The starting design is a nanobody directed at a TNase-like domain-containing protein from Ponticaulis sp.

Target sequence: MRGALFIAMGLMAGSFSLTVSASVPTSVEWVDGESGRLNGKPFRLHDVDAPEIGGVGAKLRGAQCAKEVELGFRSRAYMAKLTCGRPVHVTAEYGIDPFGRVIVDLSMDEQDLAEAGLSEGVLRGWPEEQGRDAATKPDWCE

Starting nanobody: QVQLQESGGGLVQAGGSLRLSCAASGSTSPFYKMGWYRQAPGKQREFVAISIGGQADYAGSVKGRFTISRDNAKNTVYLQMNSLEPEDTAVYYCNVLYEGQRYWGQGTQVTVSA

Computed backbone of the complex, before any changes:
Amino acid sequence: MRGALFIAMGLMAGSFSLTVSASVPTSVEWVDGESGRLNGKPFRLHDVDAPEIGGVGAKLRGAQCAKEVELGFRSRAYMAKLTCGRPVHVTAEYGIDPFGRVIVDLSMDEQDLAEAGLSEGVLRGWPEEQGRDAATKPDWCE
Amino acid sequence: QVQLQESGGGLVQAGGSLRLSCAASGSTSPFYKMGWYRQAPGKQREFVAISIGGQADYAGSVKGRFTISRDNAKNTVYLQMNSLEPEDTAVYYCNVLYEGQRYWGQGTQVTVSA
């Protein structure tokens, strides 16, 4: 169900009666289990990590082992299935990381998505400040 | 202003257990995100445990031995530490996230003797 966002248009002499509507549902496209795009804008979830999907040995965002690649695809698939056809809302913003992704908390049906990912085992805790150190990244290869 | 007070640290023999507590004040609601970190001499502060809502996760080095929990009525977060090893010796810090900002306790010393 689509909500209408009202906008206060205070540029003219008249006052508009503002009709407050529910927030417009956000379109989510997942790149991996922790990150993707919100209405086209890159984001990542706050305080969590997902397994990498990049090829083993790749310089950037590469997985460290075949198991991590498998877990990464499962993590992305889970998050995509969870949010498919459902409105997702930004519940907090924490700034922008060095890669230009907005750092957010997201919810669906009042369930925090980081919490859901932890519960399913498709995300791990990584509560670092912006610009997290690769050396502290969770080990998905066990 | 949020204030955190840690307790429960001390000296314990290897194989023993300790329970750390972190009492929070200065908020009107339970905290959604809470965590435990530790810093050993000469090392960087490292992640130990996080609680997000009703879920938790742990650093690999403590998983299976440590358990984070909370009592929302007392605004208190706990860290139950079992099967302690000398490598667990550190100052342990709790934190909470409140209104987009992290608040840290002063730390409590845990020393595990061989």

Residues are numbered sequentially along each chain, without an antibody numbering scheme. All structures and outcomes here are computed, so every change in binding is a prediction rather than a measurement.

The nanobody's CDR2 lies along a target helix, with I52, G54 and Q55 against its E115, L118 and S119 stretch, while D57 and Y58 reach the target loop holding R124 and G125. Nanobody residues Y37, F47 and I50 gather around the target's P127. In CDR1, Y32 meets the target's D112 and E115, and K33 engages its H46, D47 and D105. In CDR3, L97 rests on the target's Y94 and R102 pairs with its D47.

Each variant is built on the best design so far, called the template, and compared with it. Replacements are always in the nanobody.

## Variant 1: positions 52 and 100

With I52K + G100L, predicted affinity decreases sharply. In the template, I52 lies against the target's E115 and L118, while G100 makes no lasting contact. The variant has no reliable placement on the target. Lysine might seem a good partner for glutamate, but it also brings a charge beside a leucine, a possible cost that cannot be separated from that of G100L.

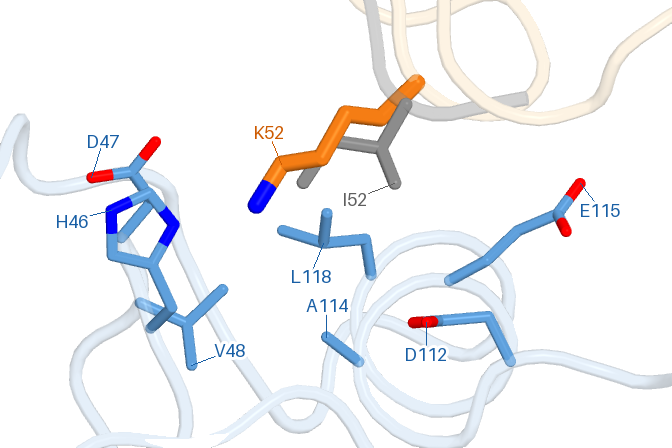
I52K near target residues D47, E115 and L118, with the old side chain gray, the new one orange and the target's residues blue. Throughout, dashed lines are the polar contacts of just the one model drawn; the description keeps to bonds found in a majority of the models.

## Variant 2: positions 97 and 100

L97Y + G100Y, both in CDR3, makes the modelled interaction weaker. Y97 keeps the leucine's contact with the target's Y94 and adds its H46, and Y100 reaches the target's A92 and Y94. Meanwhile, the nanobody's I52 loses touch with target E115. The two rings may be shifting the fit elsewhere as they find new contacts.

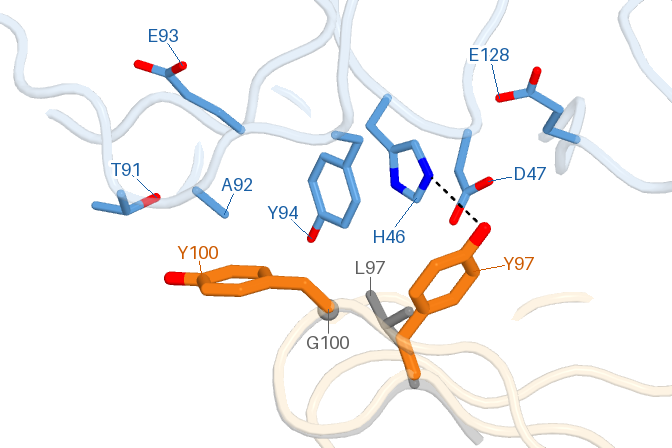
L97Y + G100Y beside target residues H46, A92 and Y94.

## Variant 3: position 97

L97F on its own decreases predicted affinity. Like tyrosine, phenylalanine touches the target's H46 as well as Y94, so the contacts alone do not explain the decline. Since no hydroxyl is involved this time, the likelier problem is a flat, bulky ring in a space better suited to leucine.

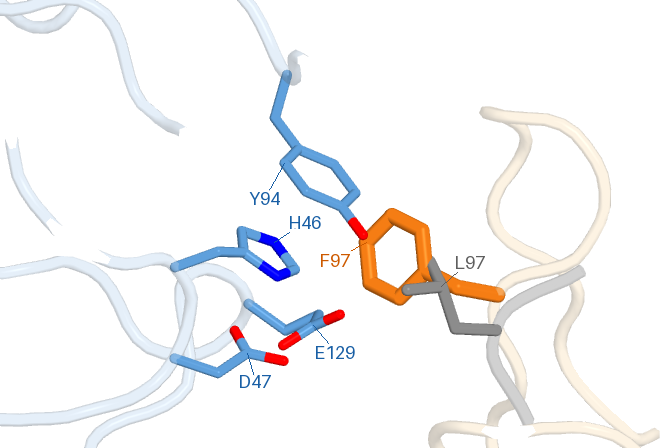
L97F with target residues H46, D47 and Y94.

## Variant 4: position 57

The modelled interaction gets much weaker with D57P. The template's aspartate, in CDR2, forms a salt bridge with the target's R124 and a hydrogen bond to the backbone of its G125. Proline can supply neither and also constrains the nanobody's backbone, which may be why no dependable binding arrangement emerges.

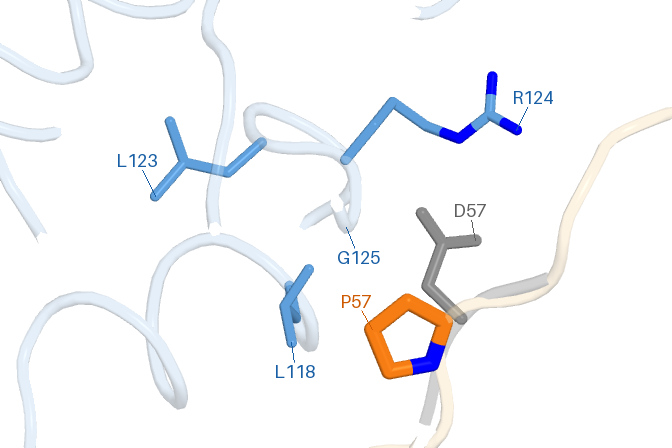
D57P, overlaid on the template's pose, near target residues R124 and G125.

## Variant 5: position 55

Q55V increases predicted affinity. Valine sits against the same helical target residues as glutamine did: E115, L118 and S119. With the partners unchanged, the gain plausibly comes from a compact, nonpolar side chain that suits the leucine and has less flexibility to lose on binding. Q55V is carried forward in the new template.

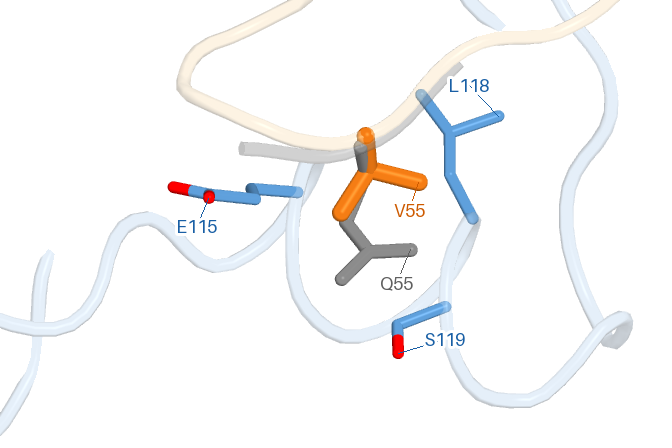
Q55V against target residues E115, L118 and S119.

## Variant 6: position 32

Y32T leaves predicted affinity essentially unchanged. The CDR1 tyrosine leans on the target's D112 and hydrogen-bonds to its E115, whereas the shorter threonine makes no consistent contact. The backbone hydrogen bond from the nanobody's G54 to that glutamate also disappears. These contacts apparently contribute little on balance, and the template keeps Y32.

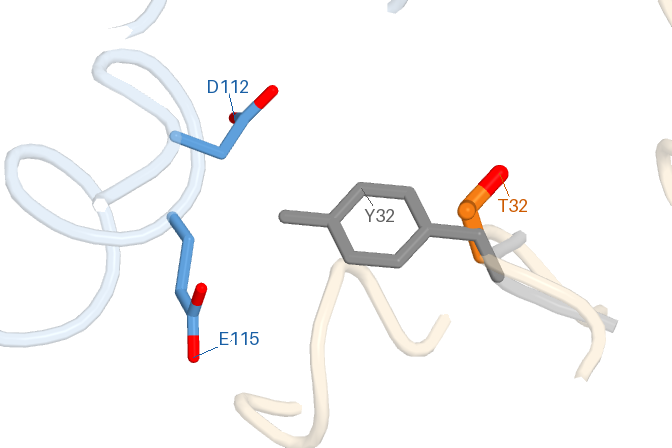
Y32T near target residues D112 and E115.

## Variant 7: positions 33 and 54

Predicted affinity decreases with K33R + G54S. In this template, K33 hydrogen-bonds to the target's H46 and pairs with its D105. Arginine keeps these links and adds bonds to the target's H46 backbone, D47 and D112. In CDR2, S54 retains the glycine's backbone bond to target E115 and adds a side-chain bond. The richer network does not explain the loss, though burying polar groups can cost more than their new bonds repay.

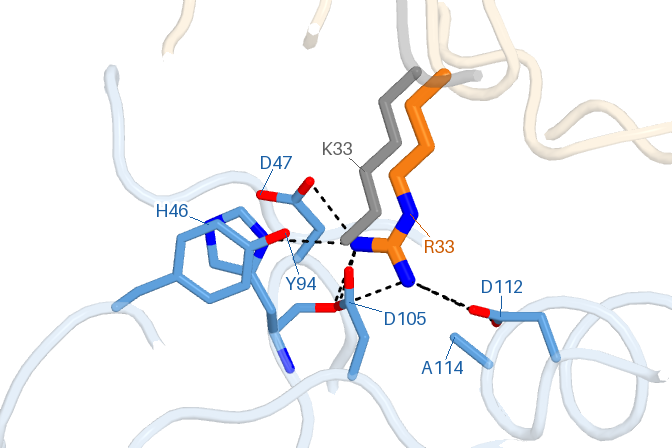
K33R among target residues H46, D47, D105 and D112.

## Variant 8: positions 33 and 95

K33R + N95L makes the modelled interaction far weaker. R33 forms the same expanded network. In CDR3, N95 only grazes the target's E129, while leucine presses against it. The nanobody's Y37 gains a hydrogen bond to that glutamate, but its R102 loses the salt bridge to target D47. A greasy side chain beside a carboxylate and the broken ion pair could both contribute.

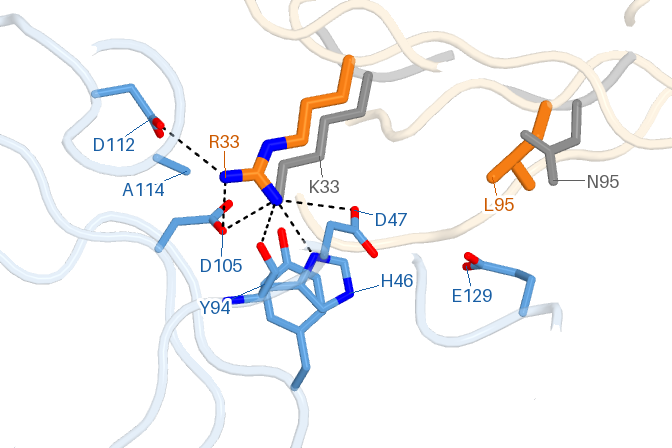
K33R + N95L with target residues H46, D47, D105, D112 and E129.

## Variant 9: positions 50 and 57

For I50Y + D57S, the decrease in predicted affinity is large, and the complex has no well-defined pose. The template's I50, in CDR2, fits against the target's D47 and P127, where tyrosine may be too big. Serine at 57 gives up the charge that pairs with target R124. Either replacement could be responsible.

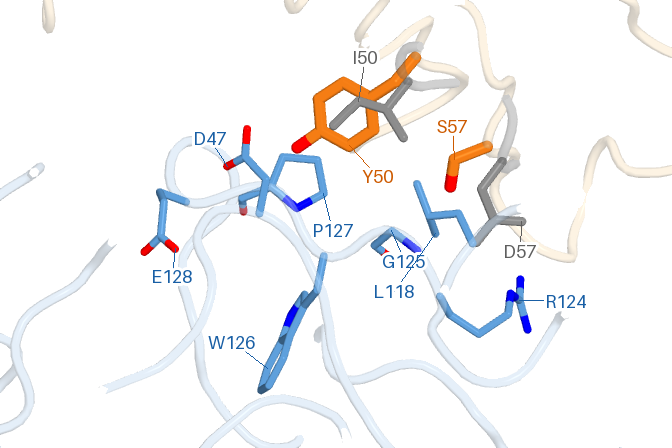
I50Y + D57S, overlaid on the template's pose, near target residues D47, R124, G125 and P127.

## Variant 10: positions 52 and 97

I52L + L97I greatly weakens the modelled interaction. L52 keeps the isoleucine's contacts with the target's E115 and L118 and adds its D112. I97 touches the target's H46 as well as Y94, and the nanobody's F47 now reaches target G125. Nothing in these contacts accounts for the drop. Leucine and isoleucine differ only in branching, which suggests that exact shape matters at one or both positions.

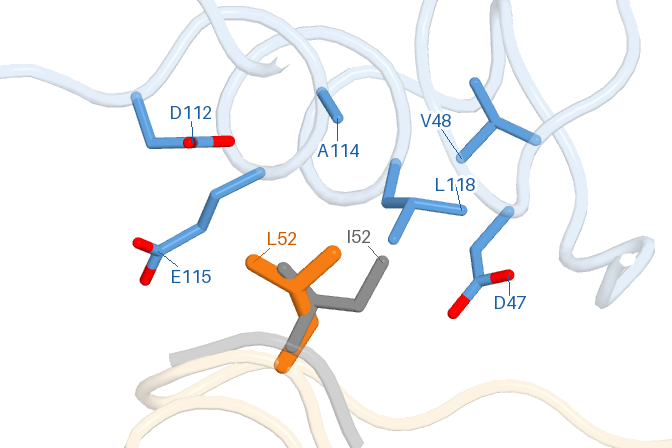
I52L beside target residues D112, E115 and L118.

## Variant 11: positions 57 and 102

Predicted affinity decreases steeply with D57G + R102I, and the nanobody can no longer be placed with confidence. In the template, D57 pairs with the target's R124, and R102 with its D47 and E129. Neither glycine nor isoleucine is charged, so the variant presumably loses electrostatic anchors in both CDR2 and CDR3.

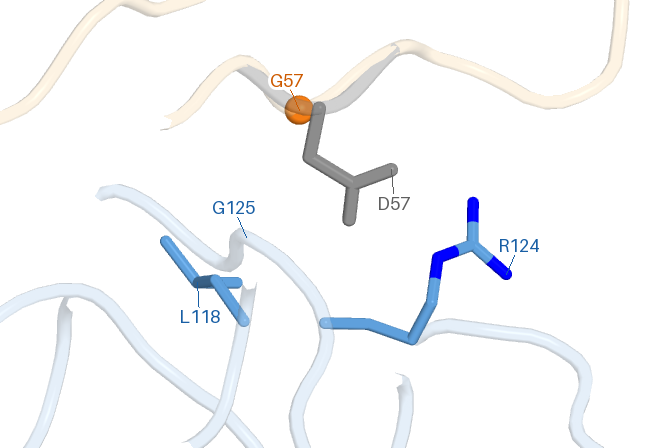
D57G, overlaid on the template's pose, near target residues L118, R124 and G125.

## Variant 12: positions 33 and 52

K33H + I52K gives a much weaker modelled interaction, with no trustworthy pose. Histidine is shorter than lysine and mostly neutral, making it a doubtful partner for the target's D105. K52 again swaps a charge for the hydrophobic contact with target L118. Both variants carrying I52K lose a defined pose, although neither isolates it.

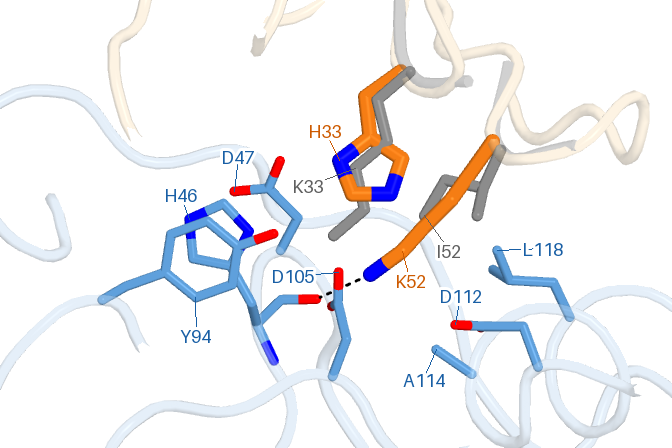
K33H + I52K with target residues H46, D47, D105 and L118.

## Variant 13: positions 32 and 33

With Y32N + K33R, predicted affinity decreases. N32 merely brushes the target's D112 and lacks the tyrosine's bond to its E115. R33 once more engages the target's H46, D47, D105 and D112. Because shortening position 32 to threonine made little difference, suspicion falls on the arginine, though asparagine could have its own cost.

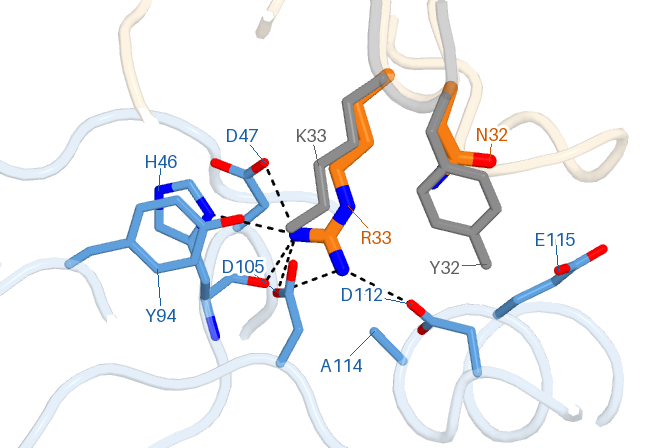
Y32N + K33R near target residues H46, D47, D105, D112 and E115.

## Variant 14: positions 50 and 57

The modelled interaction becomes far weaker with I50Y + D57E, and its geometry is uncertain. Glutamate preserves the negative charge, but its extra length may not suit the aspartate's links to the target's R124 and G125. Tyrosine could also crowd the target's P127, so this pair does not show whether glutamate alone would be tolerated.

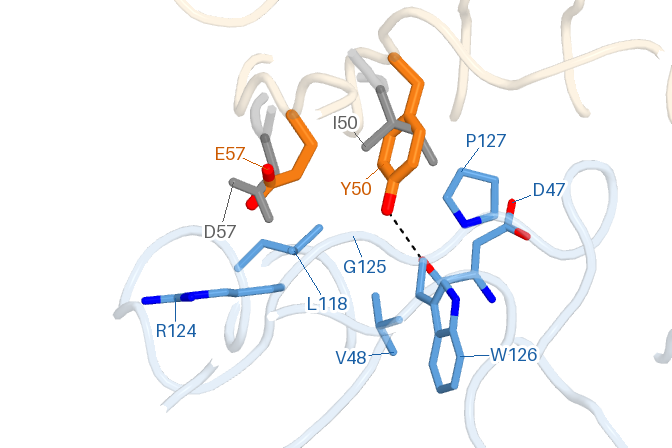
I50Y + D57E, overlaid on the template's pose, near target residues D47, R124, G125 and P127.

## Variant 15: positions 50 and 57

I50L + D57V brings a large decrease in predicted affinity. L50 still meets the target's D47 and P127, but V57 only rests against its G125, without the salt bridge or hydrogen bond. Nearby, the nanobody's Y58, Y37 and I52 lose their contacts with target R124, P127 and E115, respectively. In CDR1, Y32 gains a bond to target D112 and K33 to target D47. The pattern suggests that the nanobody shifts as CDR2 loosens its hold.

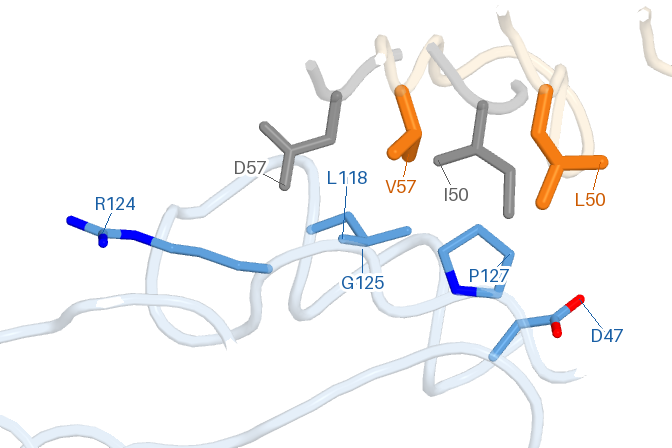
I50L + D57V against target residues D47, R124, G125 and P127.

## Variant 16: positions 32 and 100

Y32F + G100Q makes the modelled interaction stronger. F32 stays against the target's D112 but gives up the hydrogen bond to its E115, which already looked dispensable. Q100 reaches the target's strand residues A92 and Y94, where glycine offered no side chain. That added surface may help, but neither replacement is tested alone. Both join Q55V in the template.

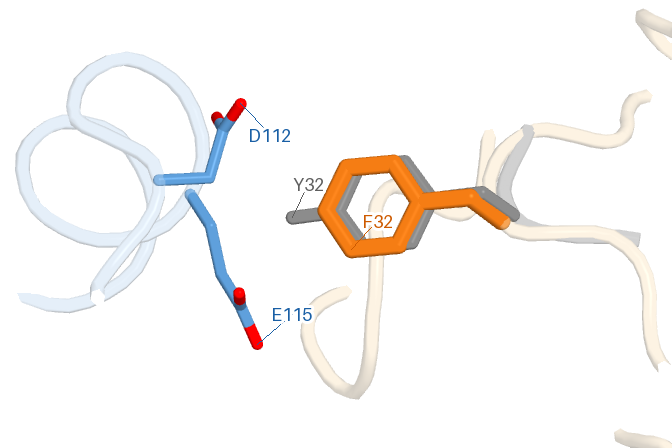
Y32F beside target residues D112 and E115.

## Variant 17: positions 31 and 33

F31K + K33R decreases predicted affinity. Neither side chain at position 31 of CDR1 makes a stable target contact. R33 builds its familiar network, while the nanobody's F32 loses contact with target D112 and its G54 loses the backbone bond to target E115. The larger arginine may disturb its neighbours, although F31K could also alter the loop.

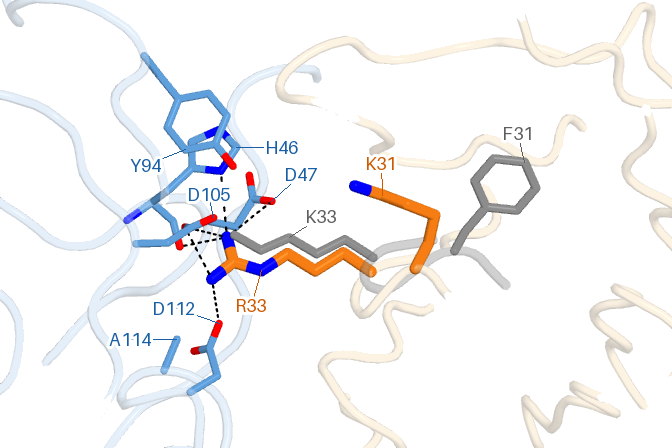
F31K + K33R with target residues H46, D47, D105 and D112.

## Variant 18: position 58

After Y58H, the modelled interaction is about as strong as before. This CDR2 position bonds to the target's R124 through its own backbone, which histidine does just as tyrosine did. The nanobody's I50 loses contact with target P127 at no evident net cost. The template retains Y58.

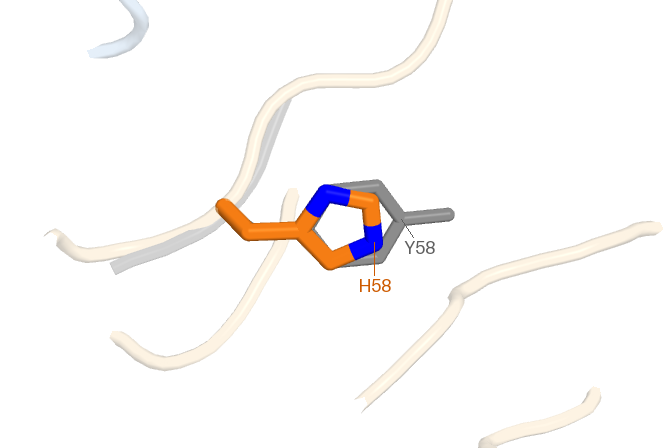
Y58H, with no target residue close enough to be drawn.

## What the predictions favor

The best design is variant 16, which carries Y32F + Q55V + G100Q. It has a confidently modelled interface and much higher predicted affinity than the starting nanobody.

Final nanobody: QVQLQESGGGLVQAGGSLRLSCAASGSTSPFFKMGWYRQAPGKQREFVAISIGGVADYAGSVKGRFTISRDNAKNTVYLQMNSLEPEDTAVYYCNVLYEQQRYWGQGTQVTVSA

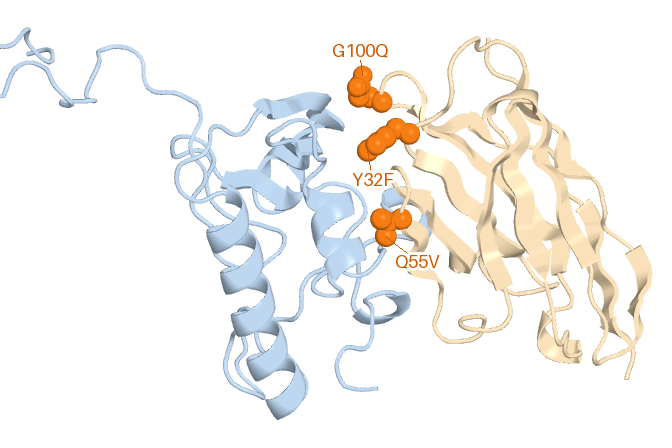
The whole final complex, with the target pale blue, the nanobody pale orange and the side chains that differ from the start as orange spheres.

The predictions favor a binder with well-placed charges: D57 for the target's R124 and G125, K33 for its H46 and D105, and R102 for its D47 and E129. Every variant that replaces one of these fares worse, though only D57P is tested alone. Arginine at 33 repeatedly adds bonds without any predicted benefit.

Between the charges, they favor closely fitting hydrophobic side chains. The nanobody's I52 and V55 cover the target helix around L118, its I50, Y37 and F47 surround target P127, and its L97 meets target H46 and Y94. Glutamine at 100, facing the target's A92 and Y94, is favored in combination with phenylalanine at 32. Positions 32 and 58 appear the most forgiving.

They argue against proline at 57 and an aromatic ring at 97. Less certainly, because these replacements come in pairs, they also discourage a charge at 52, extra bulk at 50, leucine at 95 and even swaps between leucine and isoleucine in the hydrophobic contacts.